# Reading the interface of a minibinder for a DUF3617 protein

The starting design was a 64-residue, three-helix minibinder that laid its first two helices against a DUF3617 domain-containing protein from Betaproteobacteria.

Target sequence: MRSIVMRFFCALLFINSASMAAGLVPQPGQWEITSEMQPEQKAMMSQMKPEMLKQMQQPNMHFDPKAGTIIMSSCLSKDKETSWQLMGHKQQKNCDMPKISNSGNTVIMDMQCHQPHPSAMHSVIQFSPSRDSYQFEHQIKAQDRTMTVKGSAKRLGDCK

Starting binder sequence: SNKSIARFYILLYRYIRERVRSGGLSREQLKKIRPYLRFLKAISDDDDEEEEVEEALEEVEEAL

Structure prediction before any mutation:
């Protein structure tokens, strides 16, 4: 999902460096992230012919409409933090800087975006004690609707 | 990456437009997809994606 949720999800992997989350960052390594599909997305993609579904797949994203999941793969290297100001400050058009807070192994992020497309995001990310896995829930409000995106991530090992 | 995400959504919107043009979506399906497309348009952060979702949304609205 390319929406604010998908964009924020990818950005959280990159902006959860030491400069943003003060010690609450994923361990560097190869990560597998599993997200639940939205019902509308699942409904549309479940009807695709196999060749179209194959075309929809992306190099680091696997869409499984039968399971209702999106599986993403990403290498998080420790030197990928250099884009923080692009990710945290200029990552979304017409959005305030995200407010990020930490409590124990939990990161809470709130972001407000403005005209022409007002929206708000509230994210809760819960890390395991070793930060080699986490669970997430993003709530995005726009158009008098709330979209909830849930999922989990696990570290598979070192990047190749 | 952002490129993979953008490509996915552009392809999804084009697929929806093709399904609408071919008459392959019931009125009930169109009514469910319309608010989803409006939501995606409202949170779009890419001009090409926004253009594609607007065109898909227009076609869904015309079919209803």
């Amino acid at each position: 999902m390319r929406s604010i949720v998908m964009r924020f999800f990818c950005a959280l992997l990159f902006i959860n460096s030491a400069s943003m989350a003060a010690g609450l960052v994923p361990q560097p390594g190869q990560w597998e992230i599993t997200s639940e599909m939205q019902p509308e997305q699942k409904a549309m993609m479940s009807q695709m012919k196999p060749e179209m579904l194959k075309q929809m797949q992306q190099p680091n994203m696997h869409f499984d409409p039968k399971a209702g999941t999106i599986i993403m793969s990403s290498c998080l290297s420790k030197d990928k933090e250099t884009s923080w100001q692009l990710m945290g400050h200029k990552q979304q058009k017409n959005c305030d800087m995200p407010k990020i807070s930490n409590s124990g192994n939990t990161v809470i992020m709130d972001m407000q975006c403005h005209q022409p497309h007002p929206s708000a995001m509230h994210s809760v990310i819960q890390f395991s004690p070793s930060r080699d896995s986490y669970q997430f829930e993003h709530q995005i409000k726009a158009q008098d609707r709330t979209m909830t995106v849930k999922g989990s991530a696990k570290r598979l090992g070192d990047c190749k | 990456s952002n490129k993979s995400i953008a490509r996915f959504y552009i392809l999804l919107y084009r697929y929806i437009r093709e399904r609408v043009r071919s008459g392959g979506l019931s009125r009930e399906q169109l009514k469910k997809i319309r608010p989803y497309l409006r939501f995606l348009k409202a949170i779009s952060d890419d001009d090409d994606e926004e253009e594609e979702v607007e065109e898909a949304l227009e076609e869904v609205e015309e079919a209803l």

All structures and binding effects described here are model predictions, and none is an experimental finding.

Binder helix 1 set F8, L11, L12 and Y15 against a methionine-rich surface that included the target's M44, M45, M48, M52 and M56. From helix 2, Y36 and F39 reached the target's M147 and its neighbors. Helix 3 contributed little contact. Each variant was built on and compared with the best design so far, called the reference.

## The aromatic residues and the back of the binder

The first variant combined Y9F and Y15F. Binder Y9 had grazed the target's S3 and M6, while Y15 lay against M44, M48 and M52. Were the binder to take on both, the predicted result would be a large loss of binding. The binder shifted, F9 held no lasting contact, and F15 traded the target's M52 for Q47. Each substitution removed a hydroxyl, but the pair could not show which mattered.

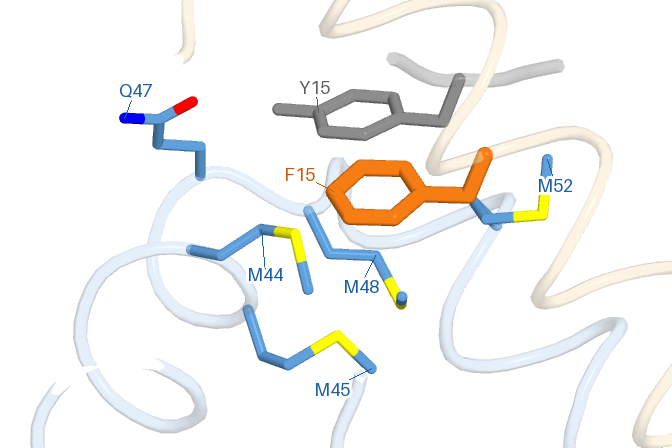
Y15F beside target M44, Q47, M48 and M52, with the old side chain gray, the new one orange and target residues blue. Here and below, any dashes link polar atoms that lie close in one sampled model; the text goes by what most predictions agree on, which may be fewer bonds.

F39Y added a hydroxyl to a ring nestled among the target's I140, A142, R145 and M147. The computed binding call was a large loss. The variant could not be placed reliably, so its contacts were unknown. A largely nonpolar site may have offered the hydroxyl no good partner.

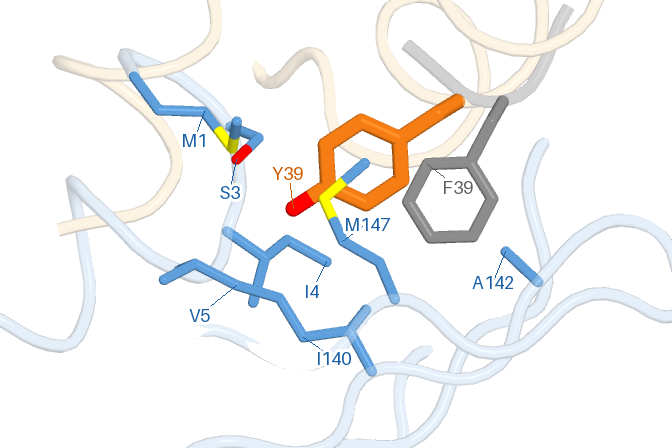
F39Y laid onto the earlier pose, near target I140, A142 and M147.

V53A shortened a helix 3 residue with no persistent target contact. With this substitution, the reference was predicted to be outperformed as a binder. A53 made no lasting contact either, so the interface did not explain the gain, though alanine generally suits a helix better than valine does. V53A was carried forward in the new reference.

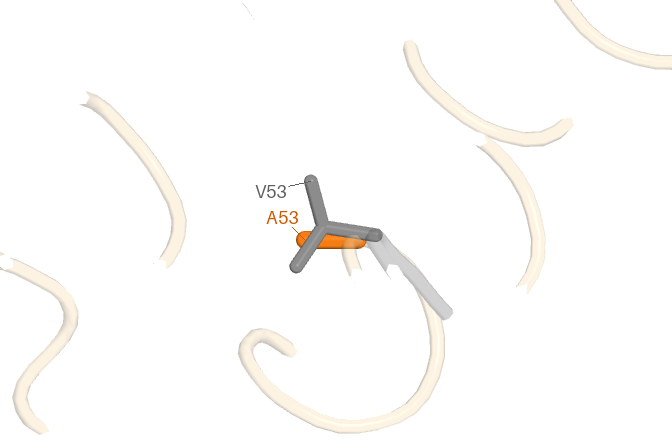
V53A, with no target residue close enough to be drawn.

## The polar rim and its neighbors

R7K and K32R exchanged one positive side chain for another at two binder positions, which had brushed the target's Q58 and E40, respectively. What they produced in the model was much weaker binding. The binder moved, K7 settled against Q58, and R32 met both E40 and the target's R145. Repulsion between the arginines was possible, but neither substitution was isolated.

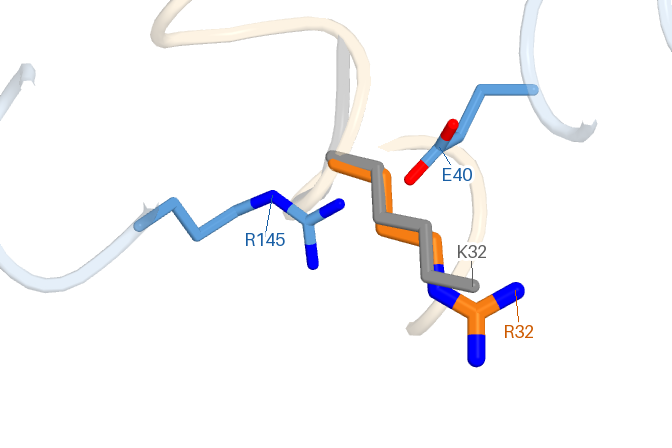
K32R near target E40 and R145, with the old binder laid onto the new pose.

R19K and I33T altered a hydrogen bond donor to the target's Q47 and a nonpolar neighbor of its M44. With both in place, the expected result was essentially no change in binding. Neither new residue kept a contact, but binder I16 and Y36 now met M44, perhaps compensating. The reference was retained.

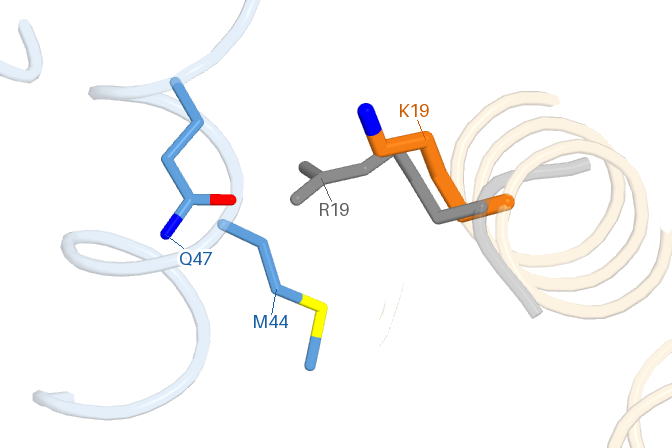
R19K near target M44 and Q47.

## The aromatic core and its flanks

Y36L replaced a binder ring that rested on the target's Q38, E40 and M147. The predicted call was a large loss of binding. Leucine only skimmed E40, Q41 and M147, probably lacking the reach and flat face to span this partly polar patch.

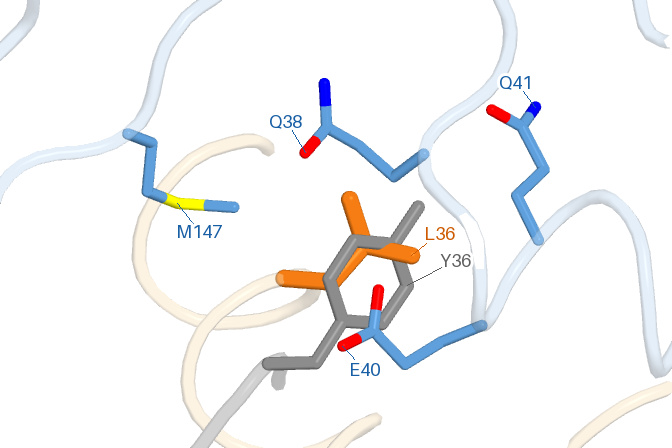
Y36L among target Q38, E40, Q41 and M147.

S4N and A42S changed two small binder residues, the first next to the target's Q58 and the second against H117 and Q143. Here the reference was predicted to remain by far the better binder. In a displaced complex, N4 added a contact with the target's P59, while S42 lost its partners. Extra bulk or polarity at either site could have been responsible.

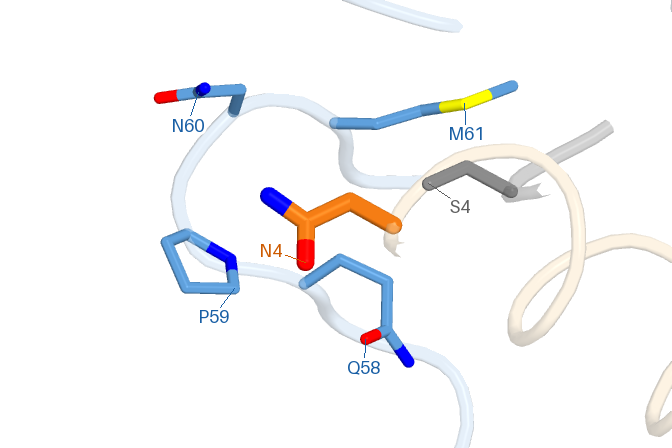
S4N beside target Q58, P59, N60 and M61.

F8L removed the binder ring held among the target's Q41, M45, M56 and F63. It produced much weaker predicted binding. Leucine kept M56 and F63 and reached Q58, but gave up Q41 and M45, and binder S4, I5 and L12 also lost contacts. Methionines and aromatic rings fit together well, and a smaller aliphatic group probably underfilled the site.

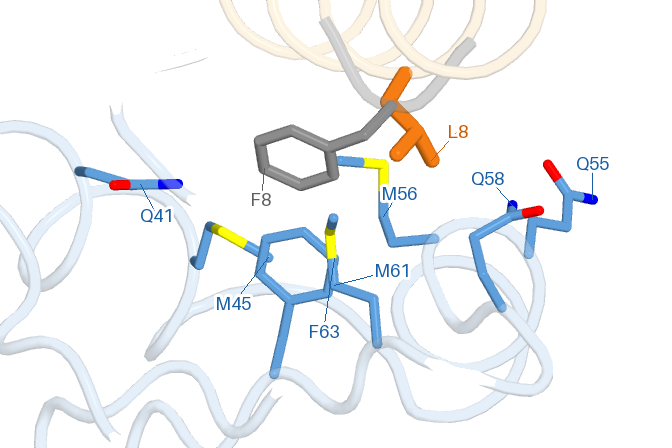
F8L among target Q41, M45, M56, Q58 and F63.

## Around the methionine surface

K32E reversed the charge of the binder residue that lightly touched the target's E40. Were the binder to adopt it, the modelled result would be a large loss of binding. The binder docked differently, with E32 against the target's R145. A negative charge near E40 may have disfavored the original arrangement.

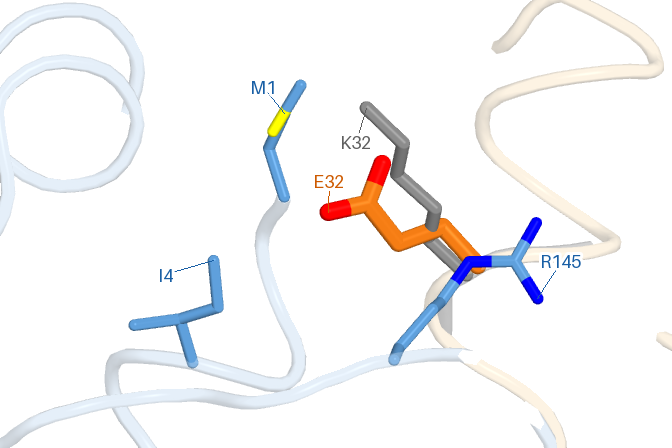
K32E near target M1, I4 and R145, with the old binder laid onto the new pose.

R7S and Y15Q replaced the binder's arginine at the edge of target Q58 and its ring on M44, M48 and M52. The computed call for the pair was a large loss. The binder took another orientation, with S7 disengaged and Q15 on the target's M56. Stripping a ring from three methionines was a plausible cause, although R7S could have contributed.

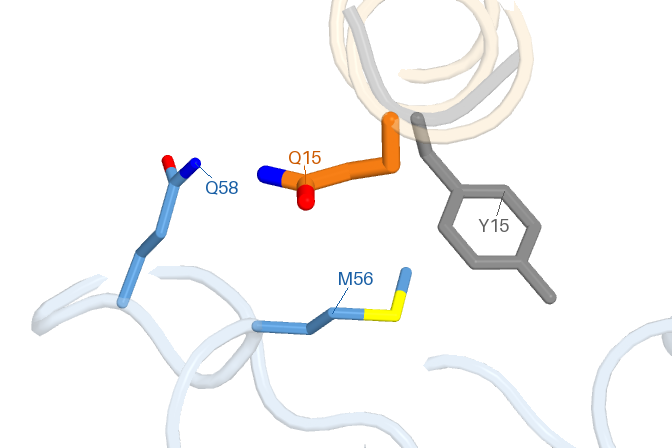
Y15Q near target M56 and Q58, with the old binder laid onto the new pose.

L11E put an acid in place of the binder leucine on the target's M56. The reference was expected to stay the better binder, by a clear but more moderate margin. E11 still lay against M56, suggesting that the cost came from holding a charge against a nonpolar surface.

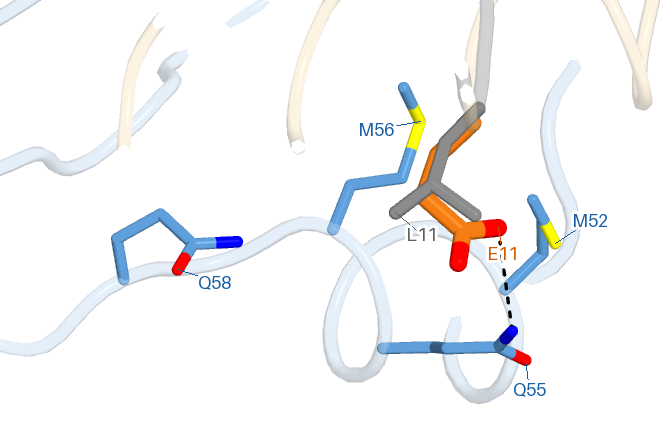
L11E near target M52, Q55, M56 and Q58.

## Helix 2 and the region beyond it

D45K reversed a charge in the binder's loop, where the aspartate had just reached the target's Q92. It left predicted binding about the same and was not kept. K45 made only glancing contact with the target's S3, Q92 and N94, so the position was probably too peripheral for its charge to matter much.

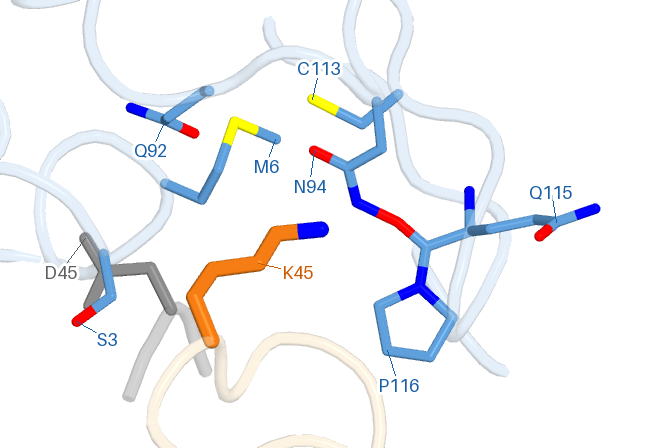
D45K near target S3, Q92 and N94.

Y36F and F39Y moved a hydroxyl from the binder ring on target Q38, E40 and M147 to the ring on I140, A142, R145 and M147. With both, the predicted result was a large loss of binding. The binder slid, leaving F36 on Q41 and M147, and Y39 on I140, M147 and V149. F39Y had already done poorly alone, so the effect of Y36F remained unknown.

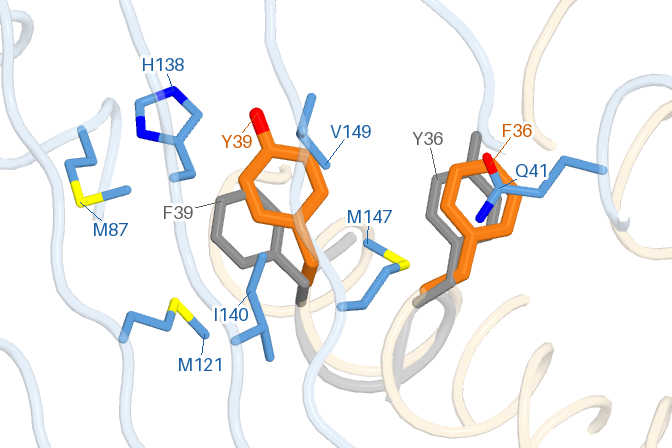
Y36F and F39Y near target Q41, I140, M147 and V149, with the old binder laid onto the new pose.

E50I made a helix 3 position nonpolar, where glutamate had brushed the target's K93. The modelled call was no appreciable change, and the reference stood. I50 found no lasting partner, suggesting that the original contact had counted for little.

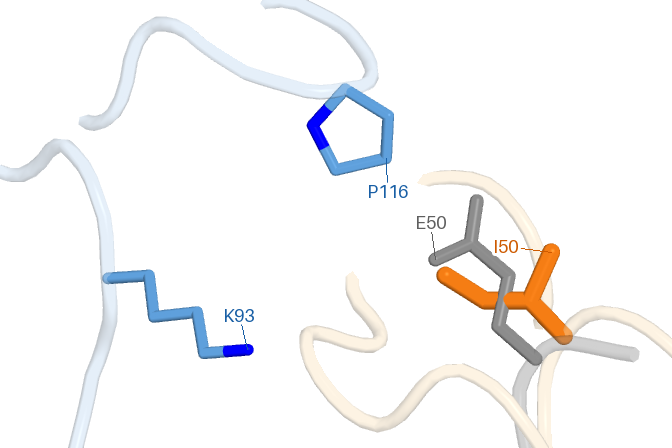
E50I near target K93 and P116.

## The outer positions of helices 1 and 3

L11V and E50S shortened the binder residues facing the target's M56 and K93. Against this variant, the reference was predicted to bind far better. No dependable complex emerged. Since position 50 had tolerated isoleucine, suspicion fell on valine, with its short reach and poorer fit to a helix, but this was not tested separately.

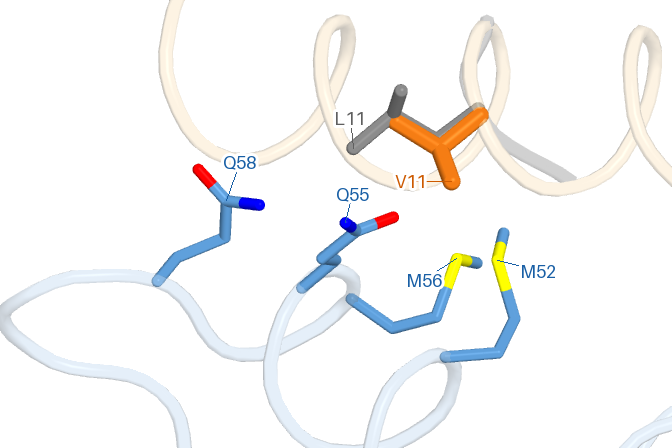
L11V laid onto the earlier pose, near target M52, Q55 and M56.

N2Y introduced a ring near the binder's N-terminus, where asparagine had no regular partner. What it produced was much weaker computed binding. Y2 lodged among the target's M87, M111 and M121, and the binder sat in a different orientation. The ring may have favored a competing patch at the expense of the original interface.

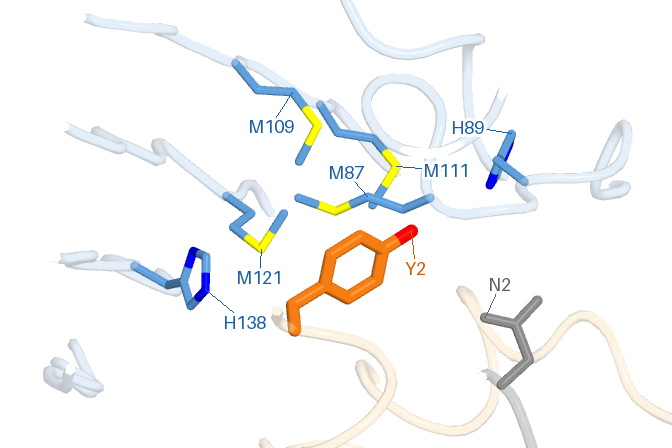
N2Y among target M87, M111 and M121, with the old binder laid onto the new pose.

## The rings and rim of the two contact helices

F39Y was tried alone again, now in the reference carrying V53A, at the site formed by target I140, A142, R145 and M147. The predicted result was a large loss of binding. This time the binder could be placed, though it had moved. Y39 kept I140 and M147 but exchanged A142 and R145 for M121, H138 and V149, consistent with the hydroxyl fitting poorly in the original site.

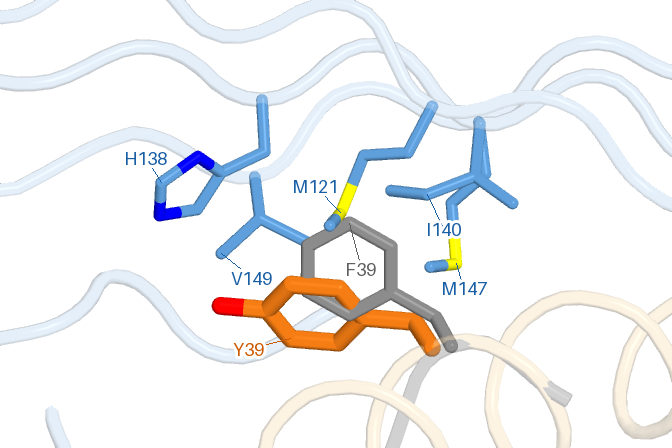
F39Y among target M121, H138, I140, M147 and V149, with the old binder laid onto the new pose.

Y36N put a short amide in place of the binder ring spanning target Q38, E40 and M147. The computed call was a large loss. N36 formed a hydrogen bond to the target's R145 but abandoned the old contacts. As with leucine, the likely shortfall was the broad surface of a ring.

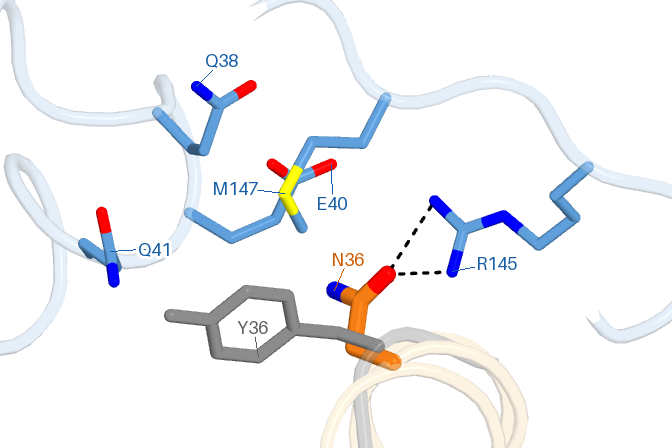
Y36N near target Q38, E40, R145 and M147.

Y15F and K32R changed the binder ring on target M44, M48 and M52 and the lysine at the fringe of E40. With this pair, the reference was predicted to be outperformed, and both were kept. The binder shifted, F15 lay on Q47, M48 and M52, and R32 still only grazed E40. Binder I16 met M44, I33 met E40, and R7 hydrogen-bonded to the backbone of target Q55, while S4, I5 and F8 each lost a contact.

The adjusted fit may have explained the gain, but neither substitution could be credited alone. Each had earlier appeared in a much poorer pair, so context evidently mattered.

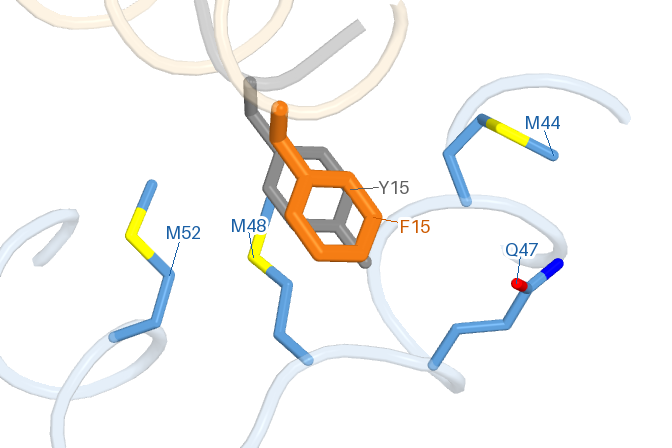
Y15F beside target M44, Q47, M48 and M52.

## What the target asks of a binder

The best design carried Y15F, K32R and V53A. It was predicted to bind better than the start, with a confidently modelled interface.

Final binder sequence: SNKSIARFYILLYRFIRERVRSGGLSREQLKRIRPYLRFLKAISDDDDEEEEAEEALEEVEEAL

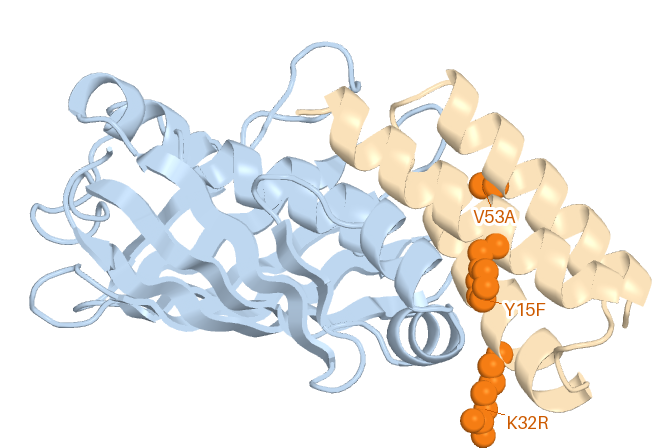
The final complex, with the target pale blue, the binder pale orange and side chains that differ from the start shown as orange spheres.

The predictions favored a nonpolar helix 1 face on the target's methionines: phenylalanine at binder position 8 against M45, M56 and F63, leucine at 11 on M56, and an aromatic ring at 15 on M48 and M52. On helix 2, they favored tyrosine at 36 across the target's Q38, E40 and M147, and phenylalanine at 39 against I140, A142 and M147. Binder position 32, near target E40, was best left positive. Positions 45 and 50 tolerated the single substitutions tried, as 19 and 33 did together, and alanine was preferred to valine at 53.

The predictions argued against shrinking the binder's rings at 8 or 36, adding a hydroxyl at 39, placing an acid at 11 or 32, or introducing tyrosine at 2.